# Design review: a nanobody against an ACT domain-containing protein

The target was an ACT domain-containing protein from Eubacteriales, possibly a single domain of it.

Target sequence: MYIDQISVFVENKTGRLAGIMEVLNKAGIDIRAMTIADTADFGILRMIVDDTDKAIEALKADGCTAAVTKVIAFTIPDVSGALYNVMGKIHDCGINVEYMYSVMGKVAGRADIVIRVEDVEKASKVLIDNGVTLIEKKDLCK

Starting nanobody (VHH, 113 residues): DVQLVESGGGLVQPGGSLRLSCAASESIEDSDFMAWYRQGPGEQRELVAVIVGLSSAKYADSVKGRFTISRDNAKNMVYLLMSNLRPEDTAVYYCNRLGFSPWGQGTQVTVSS

The site lay mostly on the target's β-strands, which presented hydrophobic Phe9, Phe42 and Ile44, a stretch from Thr65 to Thr69, and charged residues including Glu11, Glu98 and Arg116.

All structures and binding outcomes here were computed, not measured. Numbering ran sequentially along each chain, following no antibody scheme. Each round tested binder swaps against the parent sequence, the best design up to that point.

## Round 1: Glu29Asp and Val50Ile

Binder Glu29 in CDR1 formed a salt bridge with target Arg116, and Val50 in CDR2 rested against target Phe9. The swaps produced about the same predicted binding as the parent sequence, which was kept. Asp29 only grazed Arg116, Ile50 still met Phe9, and binder Ser31 gained a hydrogen bond to target Thr69, perhaps offsetting the lost bridge.

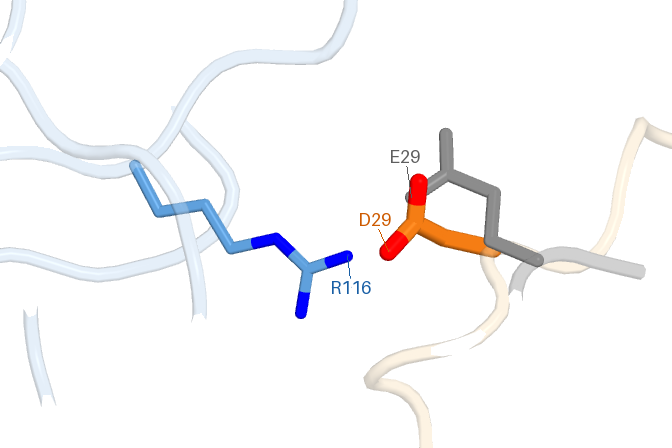
Glu29Asp beside target Arg116, with the old side chain gray, the new one orange and the target blue. Here and below, any dashes link polar atoms that lie close in one sampled model; the text counts only contacts that most of the models share.

## Round 2: Arg97Asn and Leu98Trp

In CDR3, Arg97 paired with target Glu98, while Leu98 lay against target Phe9 and Phe42. The variant's predicted engagement faded sharply, and it was dropped. No reliable pose emerged, so a lost charge pair and crowding by tryptophan were only possible explanations.

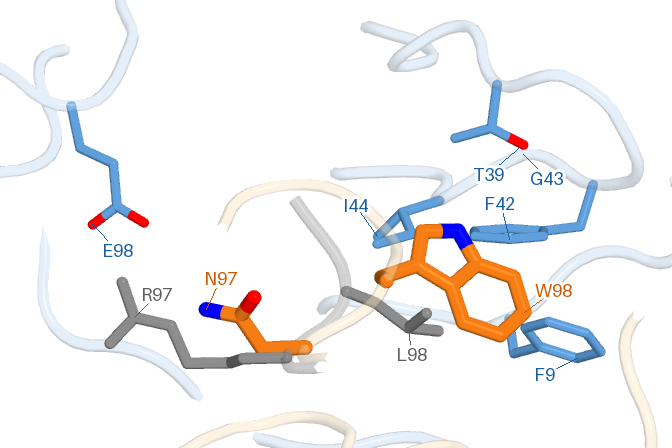
Arg97Asn and Leu98Trp laid onto the earlier pose, near target Phe9, Phe42, Ile44 and Glu98.

## Round 3: Ser56Asn and Phe100Gly

Ser56 in CDR2 brushed target Cys64 through Ala66, and Phe100 in CDR3 skimmed target Glu98. The modelled interface was plausibly as stable as before, and neither swap was kept. Asn56 contacted target Thr65 and hydrogen-bonded to the Ala66 backbone, while Gly100 made no lasting contact and binder Arg97 lost its salt bridge. Gain and loss may have cancelled.

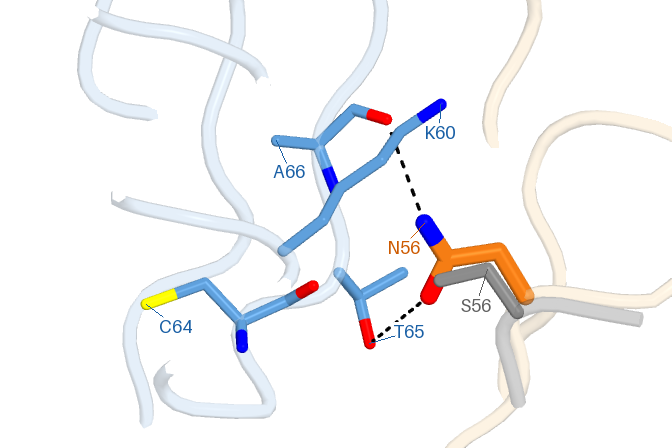
Ser56Asn with target Lys60, Cys64, Thr65 and Ala66.

## Round 4: Phe33Arg and Val52Trp

Phe33 in CDR1 covered target Ser7, Phe9 and Thr65, and Val52 in CDR2 lay along target Thr65 through Ala67. The swaps greatly reduced predicted binding and were rejected. The binder could not be placed with confidence; burying a charge or fitting a bulky ring may have been too costly.

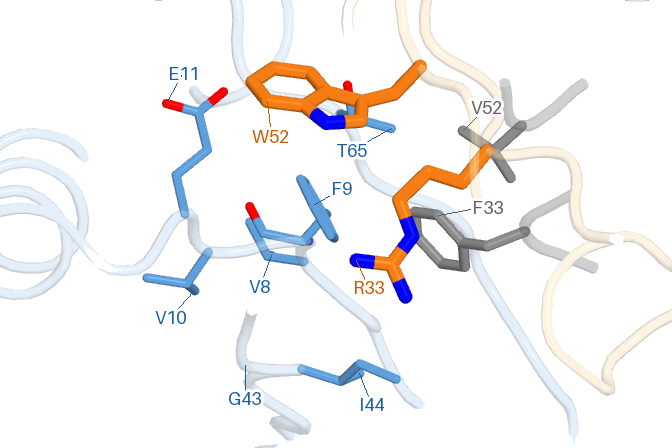
Phe33Arg and Val52Trp with target residues including Phe9, Glu11, Ile44 and Thr65.

## Round 5: Ser31Asp and Gly99Leu

Ser31 in CDR1 lightly touched target Ala67 through Thr69, while Gly99 in CDR3 had no consistent partner. The swaps produced much tighter predicted binding, and the variant became the parent sequence.

Asp31 hydrogen-bonded to target Thr69 and replaced binder Glu29 as the salt-bridge partner of target Arg116. Leu99 settled onto target Ala37, Phe42 and Ile44, probably burying hydrophobic surface that glycine could not reach. Binder Ser56 also gained a hydrogen bond to the target's Ala66 backbone. Either swap, or both, could have driven the gain.

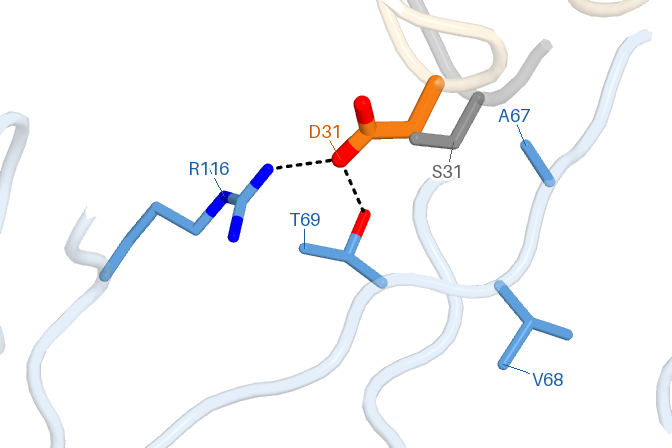
Ser31Asp with target Ala67, Val68, Thr69 and Arg116.

## Round 6: Phe33Asn and Ser56Asp

Binder Phe33 now spanned target Ser7, Val8, Phe9, Ile44 and Thr65, and Ser56 bonded to target Ala66. Predicted engagement fell steeply, so the parent sequence stood. The pose shifted, leaving Asn33 with only a hydrogen bond to target Thr65 and Asp56 without a steady partner. Losing the ring's broad packing may have unseated the binder.

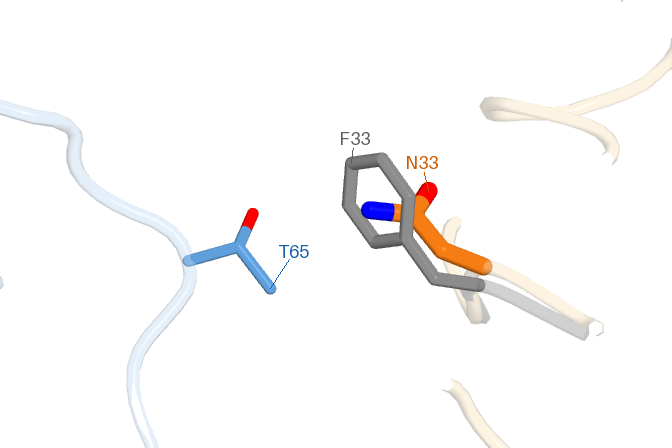
Phe33Asn beside target Thr65, with the old binder laid onto the new pose.

## Round 7: Ser56Leu and Leu98Arg

Binder Ser56 bonded to the target's Ala66 backbone, and Leu98 touched target Phe9 and Phe42. The modelled interface was plausibly less stable, and the swaps were discarded. Leu56 made a backbone hydrogen bond to target Thr65. Arg98 left the aromatic rings to pair with target Glu98, near the like-charged Arg116, while binder Arg97 and Lys58 lost their salt bridges. The new pairing apparently did not repay those losses.

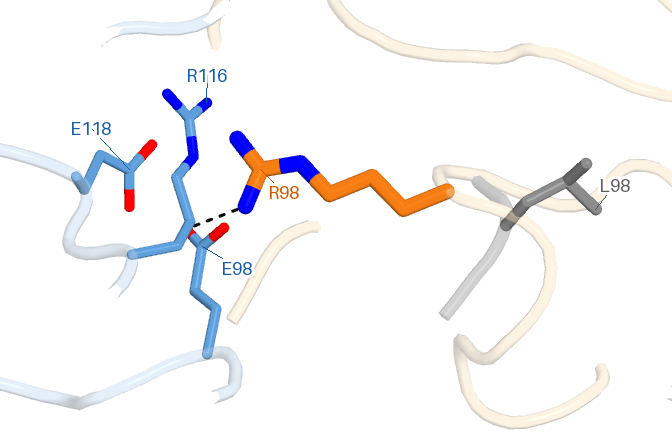
Leu98Arg with target Glu98, Arg116 and Glu118, the old binder laid onto the new pose.

## Round 8: Phe33Gly and Ile51Tyr

Binder Phe33 covered the patch around target Phe9 and Ile44, whereas Ile51 in CDR2 scarcely reached target Thr65. The variant reduced expected binding severely and was set aside. It gave no trustworthy pose, though removing the ring could have left a gap in the interface.

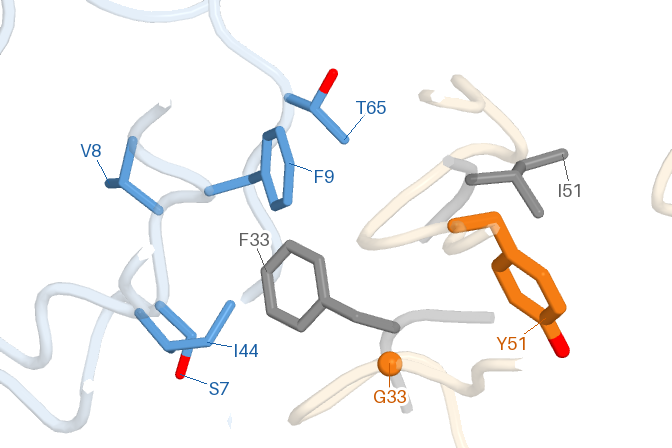
Phe33Gly and Ile51Tyr with target Ser7, Val8, Phe9, Ile44 and Thr65.

## Round 9: Asp31Asn and Leu98Phe

Binder Asp31 held target Thr69 and Arg116, and Leu98 met target Phe9 and Phe42. The swaps produced far looser predicted binding and were not kept. Neutral Asn31 gave up both partners for a hydrogen bond to the target's Val68 backbone. Phe98 kept the aromatic contacts and added target Gly43 and Ile44, but binder Ser56 and Lys58 lost polar links. The missing charge, the larger ring or both may have been responsible.

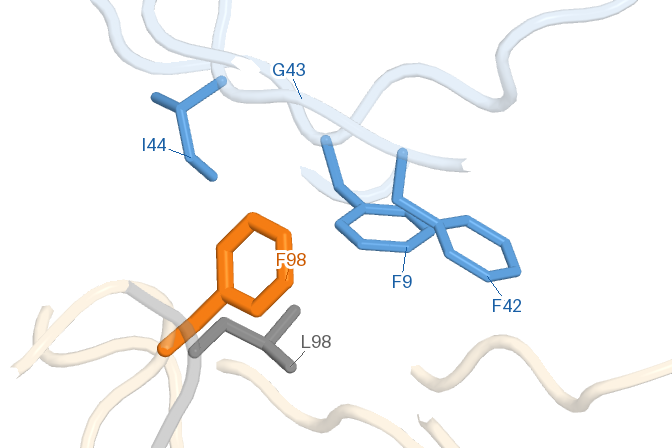
Leu98Phe with target Phe9, Phe42, Gly43 and Ile44.

## Round 10: Ala57Ile and Leu98Pro

Ala57 in CDR2 grazed target Thr65, while Leu98 leaned on target Phe9 and Phe42. The interface was predicted to be less stable, leaving the parent sequence unchanged. Both new residues kept the same partners, so the contacts did not explain the decline. Proline may have strained CDR3.

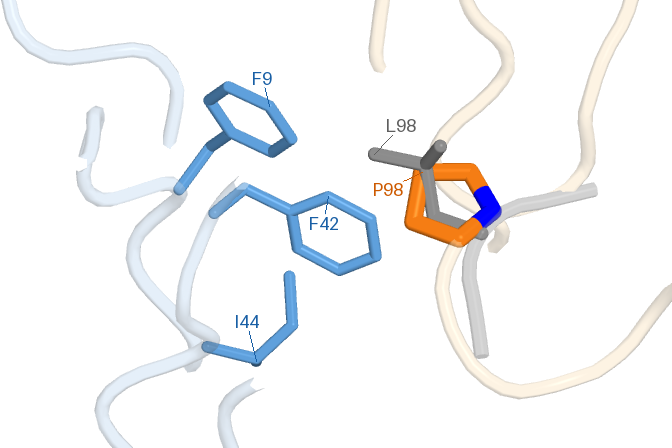
Leu98Pro with target Phe9, Phe42 and Ile44.

## Round 11: Leu99Gly and Phe100Leu

Binder Leu99 covered target Ala37, Phe42 and Ile44, and Phe100 brushed target Arg46, Glu98 and Tyr99. The swaps reduced computed binding and were dropped. Gly99 lost that packing, Leu100 only skimmed Glu98, and binder Phe33 slipped off target Val8 and Phe9. This suggested that Leu99 had contributed in round 5, although the second swap prevented a clean test.

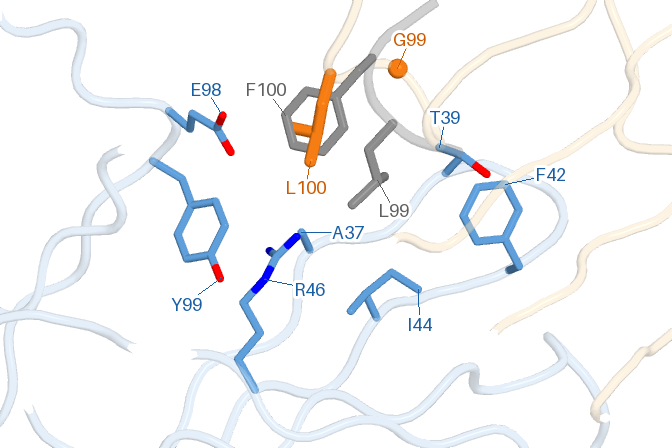
Leu99Gly and Phe100Leu with target residues including Ala37, Phe42, Ile44 and Glu98.

## Round 12: Glu29Arg and Ser55Asp

Neither Glu29 in CDR1 nor Ser55 in CDR2 had a steady target contact in the parent sequence. The swaps produced tighter predicted binding and were carried forward. Arg29 formed a salt bridge with target Glu98 despite lying near target Arg116, while Asp55 found no lasting partner in this model. The new charge pair was a plausible cause, but was not tested alone.

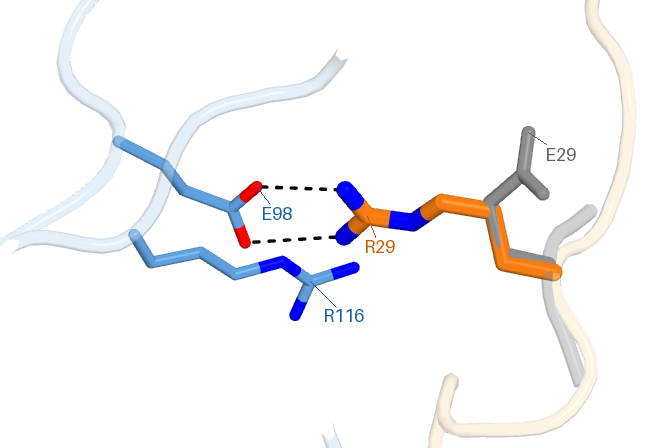
Glu29Arg with target Glu98 and Arg116.

## Round 13: Ala57Pro and Lys58Asn

In CDR2, Ala57 just reached target Thr65, and Lys58 lay on target Phe9 while pairing with target Glu11. Predicted engagement intensified, making this variant the parent sequence. Pro57 remained marginal, and Asn58 touched Phe9 and Glu11 without the salt bridge. Binder Asp61 gained a bridge to target Lys13, and binder Ser56 exchanged its bond to target Ala66 for a backbone bond to Thr65. A small adjustment of CDR2, perhaps stiffened by proline, may have helped.

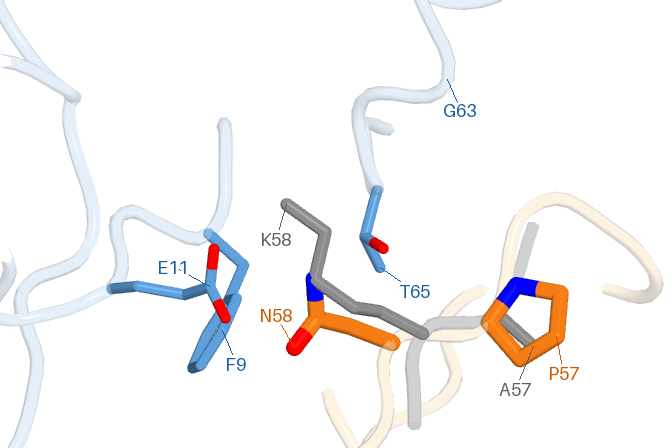
Ala57Pro and Lys58Asn with target Phe9, Glu11, Gly63 and Thr65.

## Round 14: Ser56Arg and Asn58Gly

Binder Ser56 made a backbone hydrogen bond to target Thr65, and Asn58 contacted target Phe9 and Glu11. The modelled interface was plausibly less stable, so the parent sequence stayed. Arg56 only brushed target Gly63 and Thr65, while Gly58 made a backbone bond to Thr65. Lost side-chain packing and a more flexible loop were possible causes.

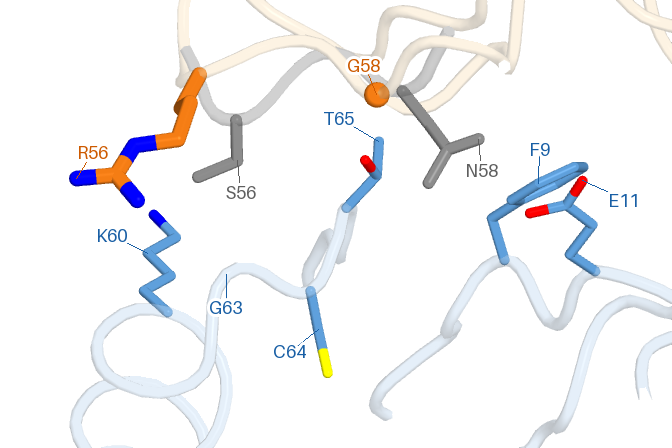
Ser56Arg and Asn58Gly with target residues including Phe9, Glu11, Lys60 and Thr65.

## Round 15: Phe33Gln and Val52Asn

Binder Phe33 spanned target Ser7 through Phe9, Ile44 and Thr65, and Val52 lined target Thr65 through Ala67. The swaps greatly reduced predicted binding and were rejected. Gln33 retained only Ile44, whereas Asn52 kept valine's partners and added a hydrogen bond to the target's Ala66 backbone. That pattern pointed to the lost ring without proving it responsible.

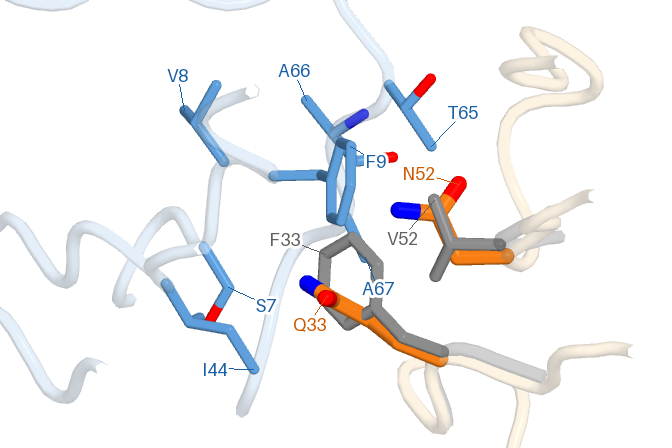
Phe33Gln and Val52Asn with target residues including Phe9, Ile44, Thr65 and Ala66.

## The final design

The best design came from round 13 and carried Glu29Arg, Ser31Asp, Ser55Asp, Ala57Pro, Lys58Asn and Gly99Leu. Its predicted binding was far better than the starting nanobody's, and its interface was modelled with confidence.

Final sequence: DVQLVESGGGLVQPGGSLRLSCAASESIRDDDFMAWYRQGPGEQRELVAVIVGLDSPNYADSVKGRFTISRDNAKNMVYLLMSNLRPEDTAVYYCNRLLFSPWGQGTQVTVSS

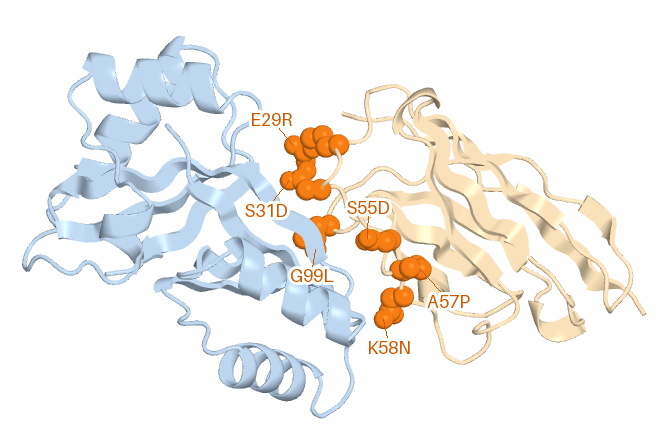
The final complex, with the target pale blue, the binder pale orange and side chains that differ from the start as orange spheres.

## What this target wanted from a binder

The predictions favored hydrophobic cover over target Phe9, Phe42 and Ile44, supplied by an aromatic ring at binder position 33 and leucines at 98 and 99. Binder Leu47, Val50 and Asn58 added packing on Phe9, while Val52 and Ser56 followed the target stretch beginning at Thr65.

Around that core, they favored complementary charges. In the final model, binder Asp31 paired with target Arg116 and hydrogen-bonded to target Thr69. Binder Arg29 paired with target Glu98 and Glu118, binder Asp55 now reached target Lys60, and framework Asp61 met target Lys13.

The predictions argued most strongly against polar, charged or glycine replacements for binder Phe33. They also disfavored variants with tryptophan, phenylalanine, arginine or proline at 98, asparagine at 31, or glycine at 58 or 99. Because every round paired two swaps, these preferences for single positions remained inferences.